# Substitutions in a minibinder against an ASCH domain-containing protein

The target was an ASCH domain-containing protein from Thermoprotei.

Target sequence: MPRPLMFSKKYLEDLLKGTKLSTVRLGNVKYRVGDEVLVYCGGLVLGRARITGVKRKRFIDLTEEDAVMDGFPSLRDLLKALKQHYPNLKANTPLTVIRFEWIEKFEAPLSDTEYSWRYELPPIEVARLALEKLNSLSLDERIVLEALVEGGSVRAAARKLGGLSLRPLVRGVLRHAAEKLVEKGLLRYRV

Starting binder sequence: MSKQRILEMLLKYARRGLRKLYAVFKGRSRRQLRRVRQLMRERRRIRRLVREGKISAEELEEMLNELFFKINELEFIALDGADDIED

The two are predicted to dock like this:
Amino acid sequence: MPRPLMFSKKYLEDLLKGTKLSTVRLGNVKYRVGDEVLVYCGGLVLGRARITGVKRKRFIDLTEEDAVMDGFPSLRDLLKALKQHYPNLKANTPLTVIRFEWIEKFEAPLSDTEYSWRYELPPIEVARLALEKLNSLSLDERIVLEALVEGGSVRAAARKLGGLSLRPLVRGVLRHAAEKLVEKGLLRYRV
Amino acid sequence: MSKQRILEMLLKYARRGLRKLYAVFKGRSRRQLRRVRQLMRERRRIRRLVREGKISAEELEEMLNELFFKINELEFIALDGADDIED
Repeated sequence: MPRPLMFSKKYLEDLLKGTKLSTVRLGNVKYRVGDEVLVYCGGLVLGRARITGVKRKRFIDLTEEDAVMDGFPSLRDLLKALKQHYPNLKANTPLTVIRFEWIEKFEAPLSDTEYSWRYELPPIEVARLALEKLNSLSLDERIVLEALVEGGSVRAAARKLGGLSLRPLVRGVLRHAAEKLVEKGLLRYRV
Repeated sequence: MSKQRILEMLLKYARRGLRKLYAVFKGRSRRQLRRVRQLMRERRRIRRLVREGKISAEELEEMLNELFFKINELEFIALDGADDIED
């Protein structure tokens, strides 16, 4: 399974446009040239990429080309951004510049919770199985799972329960139920 | 379901998720463990503000959404062994 390369939400547009093809990290990293990675940005899985370069540099050694590949108009803009994230940067602070190329951009980026679902059954089928097999669910937990089965999605269940702000509740109950089913030997992880 | 019971369930699942993340990162990553501890403190702060009546419904929703967003990020890091997030 590919290791994620993770970005905050503010880089979403630059990643989707393909103008950001590198990232600068503090210190050493575990990525190697040729590795396939999942590109994660702000709760979304955008696609798959391949690491094409891993270069250790000091902060003072960053170049205009590094900035342009990172999606910045100039070196000055890159350096300003790095200082904002890492206020203790010094001229000799070791950094790693990671370069990558897209293998596949998903047309509809997946949510991290959709991508990270590791059970052999899809969420709705897990909810049905839990309602049938788990005697330990509280009444509130059953209400949430019933809303999920009736609604057909996490979003629909949240709306039935009082609004989209309740999606974390629906996901929390669902994940708890899945773990209980695994403990009972009624559900397996996907390989 | 009442708003109070919904809140109690949300705080319960946040605590459970954070305890699991603590166990995953203990001995593996001091940086991520600090983030888990910060979120544990934030969960307790939310509970206190509600108990003391010092938070609007809008503010509460925003704080809970942010709390769970950050928990999900850490779960993703824990699951696939990522190094960090570029902020």

All structures and effects on binding described here were predicted by computation rather than measured.

## Helix 1 and the end of helix 3

Step 1 compared K12->F, in the binder's helix 1, with the starting design: predicted binding was stronger. K12 had formed a salt bridge with target E141, whereas F12 lay against target H176. Binder R5 also settled against target D140, and binder M9 left target E141. An aromatic ring beside the histidine may have been worth more than a charge pair that competed with water. The variant became the incumbent, the best design so far and the basis for further substitutions.

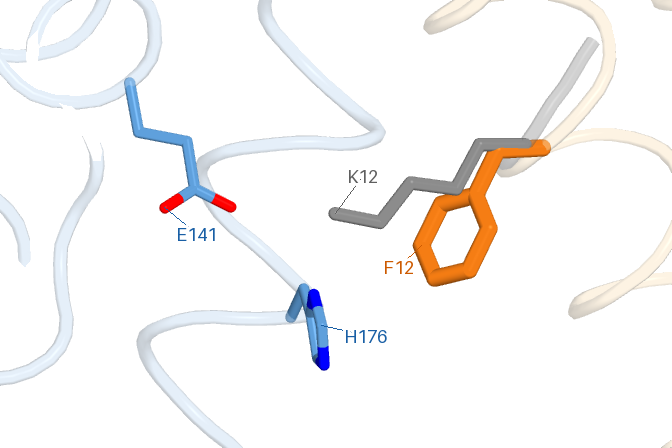
Binder K12->F beside target E141 and H176, with the old side chain in gray, the new one in orange and target residues in blue. Dashes in these pictures mark polar contacts in a single prediction; only those that persist from model to model count as bonds in the text.

In step 2, L79->M in helix 3 seemed to leave predicted affinity where it was. Methionine kept the leucine's contact with target S116 and also reached target R118. The two nonpolar side chains apparently served equally well, and L79 was retained.

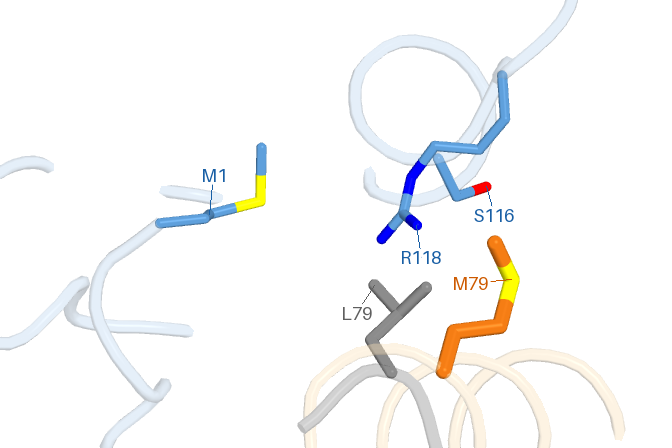
Binder L79->M with target M1, S116 and R118.

## The tail and helix 2

For step 3, D83->L in the binder's C-terminal tail, the computed verdict on binding was steady. D83 had hydrogen-bonded to the backbone of target K30, while leucine found no lasting partner. The binder shifted, bringing its N65 to target S165, moving its F69 from target G42 to M6, and drawing its F76 away from target V45 and Y115. Gains and losses may have cancelled, and the incumbent stood.

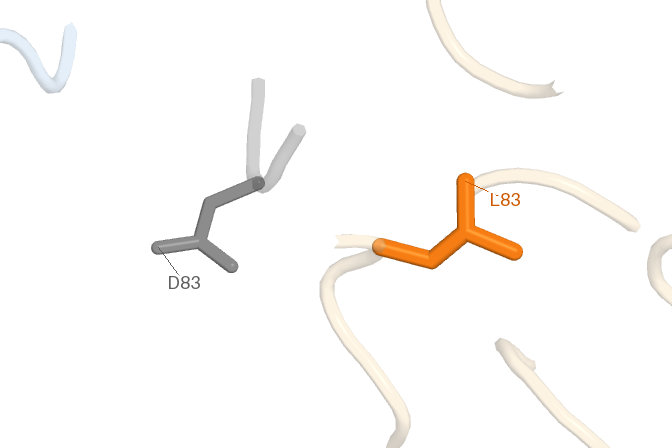
Binder D83->L, with the old binder laid onto the new pose and no target residue near enough to draw.

Introduced into helix 2 in step 4, R31->M conserved the modelled affinity. The arginine had only grazed target L26, and methionine made no persistent contact, which suggested a peripheral position. Elsewhere, binder N65 engaged target S165 and P168 as binder E61 eased away from S165. The substitution was not kept.

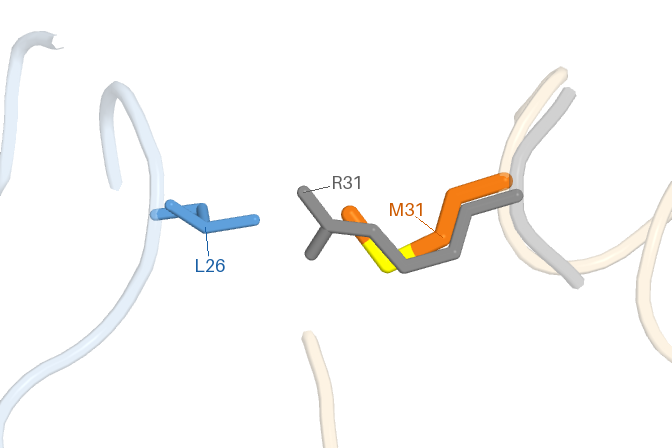
Binder R31->M with target L26.

## Along helix 3

In step 5, L79->E was predicted to impair binding severely. Glutamate exchanged the contact with target S116 for a salt bridge to target R118, which binder D80 also joined. Meanwhile, binder F12, F76 and I85 lost touch with target H176, V45 and S8, respectively. Since methionine had been tolerated, the charge was the likely problem: the new ion pairs may not have repaid the cost of stripping water from a carboxylate and loosening other contacts. L79 stayed.

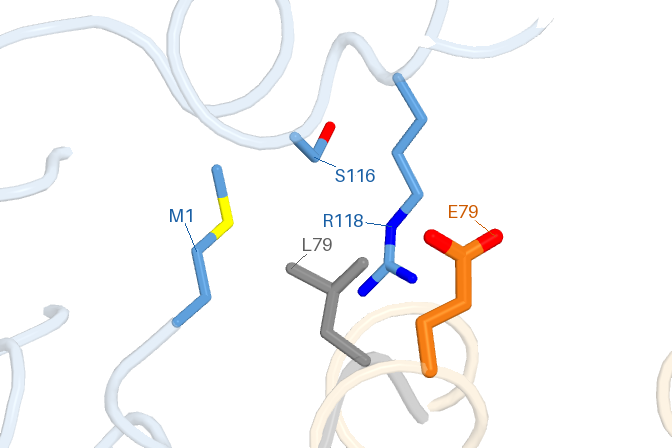
Binder L79->E with target M1, S116 and R118.

Step 6 set F76->K against the incumbent: predicted binding was far weaker. The phenyl ring had nestled among target P4, M6, Y40, V45, D112 and Y115, but lysine held on to none of them. The binder moved, losing the hydrogen bond from its E61 to target S165 and the contacts of its I77 and L79 with target M6 and S116. This largely nonpolar pocket appeared ill suited to a flexible, charged side chain, and F76 was retained.

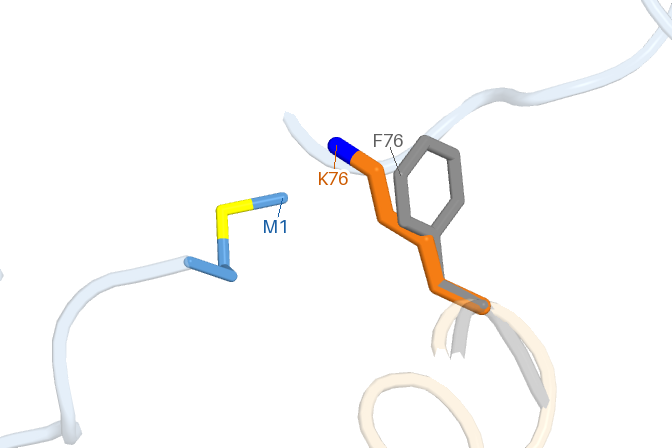
Binder F76->K with target M1, the old binder laid onto the new pose.

In step 7, E61->I seemed to leave the expected affinity higher. Glutamate had touched target S165 and hydrogen-bonded to it. Isoleucine gave up that bond but rested against both S165 and L166 of the target. Binder N65 gained a hydrogen bond to the S165 backbone and contacts with target S165 and P168, although binder L79 left target S116. Similar N65 contacts had arisen without benefit in step 4, so covering the nonpolar L166 was the likelier explanation. I61 joined F12 in the incumbent.

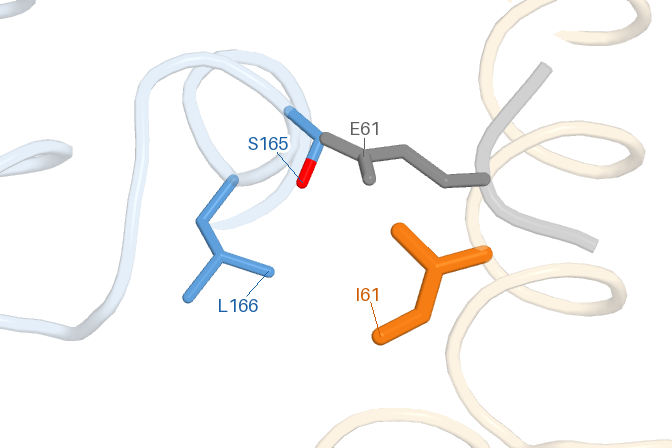
Binder E61->I with target S165 and L166.

For step 8, E75->L in the binder, the computed verdict was worsened binding. E75 had formed a salt bridge with target R175, which leucine merely brushed. A new ion pair between binder D80 and target R118 evidently did not compensate. Unlike the salt bridge given up in step 1, this one had no good replacement, and E75 stayed.

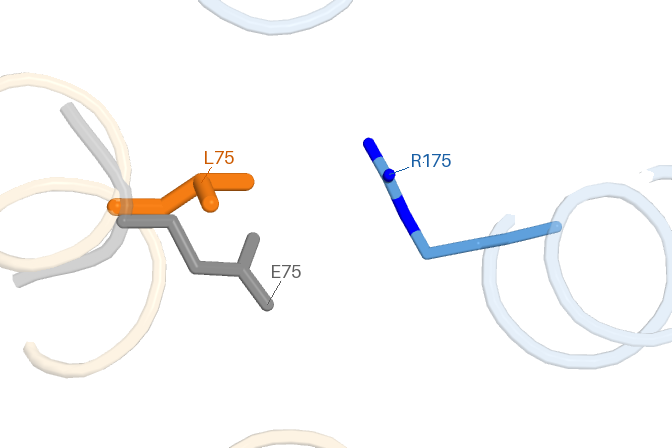
Binder E75->L with target R175.

## The tail and the face of helix 1

Introduced into the tail in step 9, E86->Q conserved the predicted affinity. Both residues made backbone-to-backbone hydrogen bonds with target M6 and S8 and lay against target F7 and Y11. Glutamine kept the hydrogen bond to target T23, replaced the salt bridge to target K20 with a hydrogen bond, and bonded to target D70, whose negative charge had been close to the glutamate's. Lost attraction and relieved repulsion may have balanced. The incumbent kept E86.

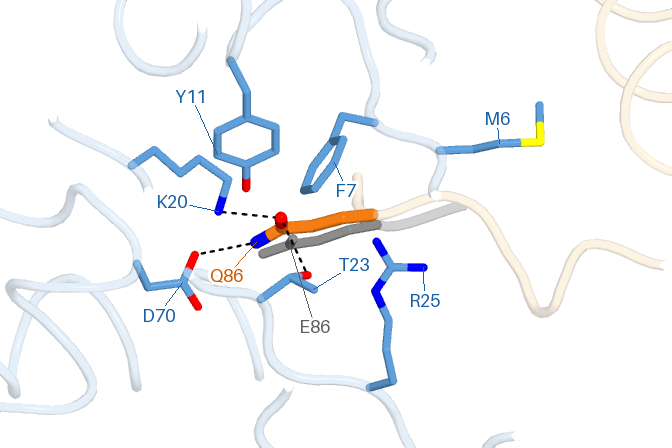
Binder E86->Q with target M6, F7, Y11, K20, T23 and D70.

In step 10, Y13->F in helix 1 appeared to have no effect on modelled binding. Removing the hydroxyl ended a hydrogen bond to target E141, but the ring still covered target G172, V173 and H176. Farther off, binder A82 lost contact with target M6. The ring seemed to be the useful part of the tyrosine, and Y13 remained.

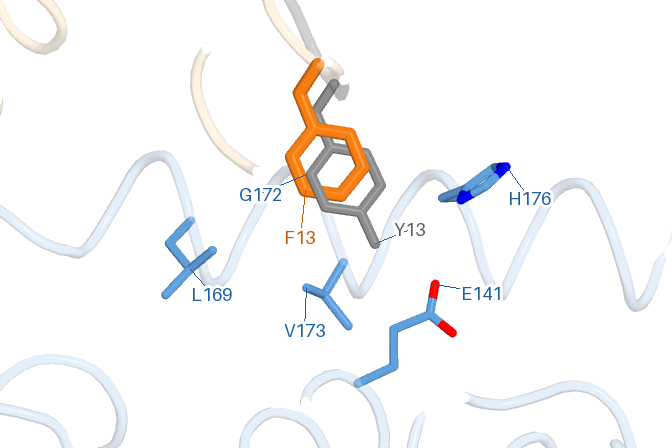
Binder Y13->F with target E141, L169, G172, V173 and H176.

Step 11 set L10->M, also in helix 1, against the incumbent: predicted binding was equivalent. Either side chain sat against target P168 and L169, although binder A82 again parted from target M6. This hydrophobic patch apparently accepted a branched or an unbranched partner, and L10 was kept.

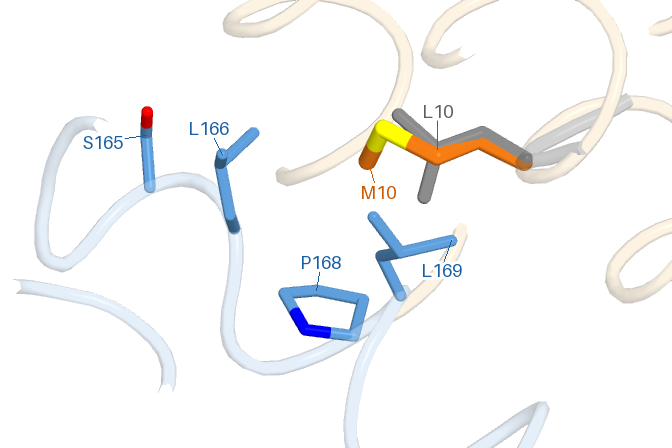
Binder L10->M with target S165, L166, P168 and L169.

In step 12, E86->P in the tail seemed to leave computed affinity lower. Proline touched only target M6, losing the backbone bonds to target M6 and S8 along with the glutamate's side-chain interactions. Binder I85 also came away from target M6 and F7, and binder D87 from target H85. Proline lacks an amide hydrogen and restricts the main chain, so, taken with the tolerated glutamine, the result suggested that backbone pairing mattered more here than charge. The substitution was discarded.

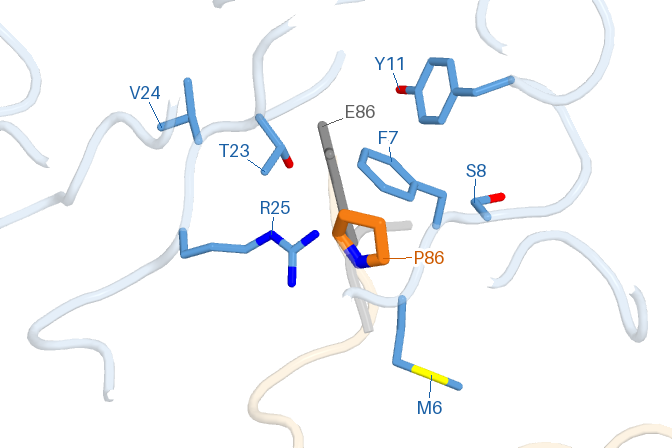
Binder E86->P with target M6, F7, S8, Y11 and T23.

## From helix 3 into the tail

For step 13, N72->H in the binder's helix 3, the predicted verdict was worsened binding. Asparagine had only skimmed target D112 and T113, while histidine leaned against target R171. The contacts did not explain the decline. N72 was retained.

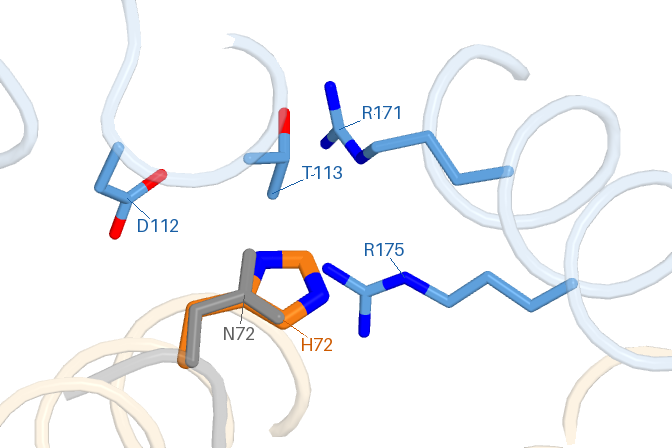
Binder N72->H with target D112, T113, R171 and R175.

Introduced at the end of helix 3 in step 14, D80->F improved the modelled affinity. Phenylalanine preserved the aspartate's contacts with target M1 and P4 and extended to target Y115. Binder N72 and L79 also closed onto target T113 and S116, respectively. A ring probably suited these largely nonpolar neighbours better than a carboxylate did, enlarging the hydrophobic cluster around binder F76. F80 was carried into the incumbent.

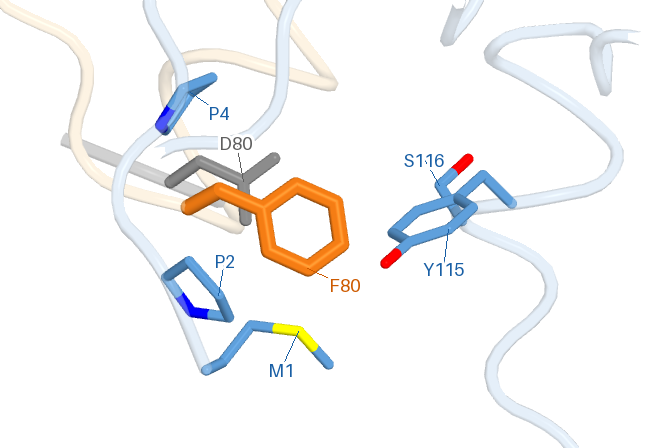
Binder D80->F with target M1, P2, P4, Y115 and S116.

In step 15, A82->D in the tail appeared to have no effect on predicted binding. Alanine had sat against target P4 and M6, whereas aspartate had no stable partner. Neighbouring binder D83 traded its bond to target K30 for a salt bridge with target R25 and hydrogen bonds to target Y31 and the M6 backbone. Binder F76 lost target M6, and binder D87 lost its bond to target K10. The rearrangement seemed to be an even exchange, and A82 stayed.

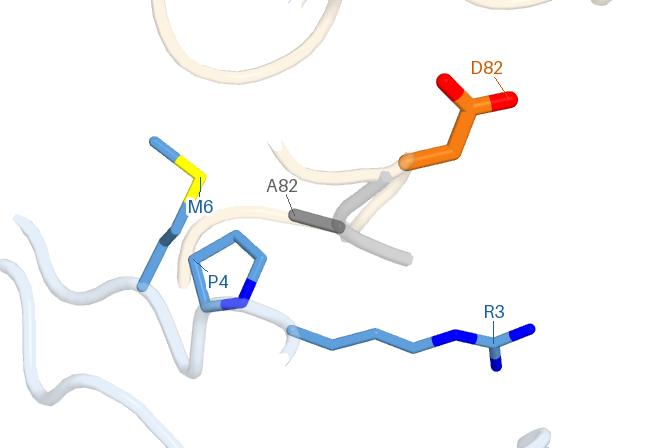
Binder A82->D with target R3, P4 and M6.

## The whole interface

The best design combined K12->F, E61->I and D80->F. It was predicted to bind far better than the starting design, and its interface was modelled with confidence.

Final binder sequence: MSKQRILEMLLFYARRGLRKLYAVFKGRSRRQLRRVRQLMRERRRIRRLVREGKISAEELIEMLNELFFKINELEFIALFGADDIED

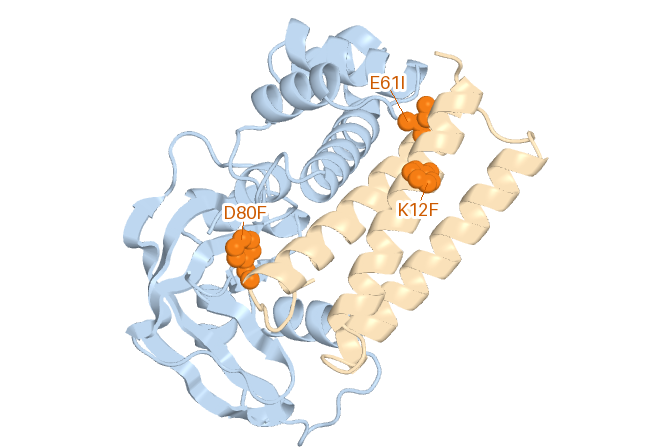
The final complex, with the target in pale blue, the binder in pale orange and the side chains that differ from the start as orange spheres.

The predictions favored hydrophobic cover over two parts of the target. Aromatic rings at binder positions 76 and 80 suited the region around target P4 and Y115, with leucine or methionine alongside at 79. The target stretch from S165 to H176 favored isoleucine at binder position 61, leucine or methionine at 10, and aromatic rings at 12 and 13.

Among polar features, the predictions favored glutamate at binder position 75 opposite target R175, asparagine over histidine at 72, and glutamate or glutamine at 86, with its backbone paired to target M6 and S8. Binder positions 31, 82 and 83 tolerated the substitutions tried. The changes to avoid for predicted binding were, above all, lysine at 76 and glutamate at 79, followed by leucine at 75, histidine at 72 and proline at 86.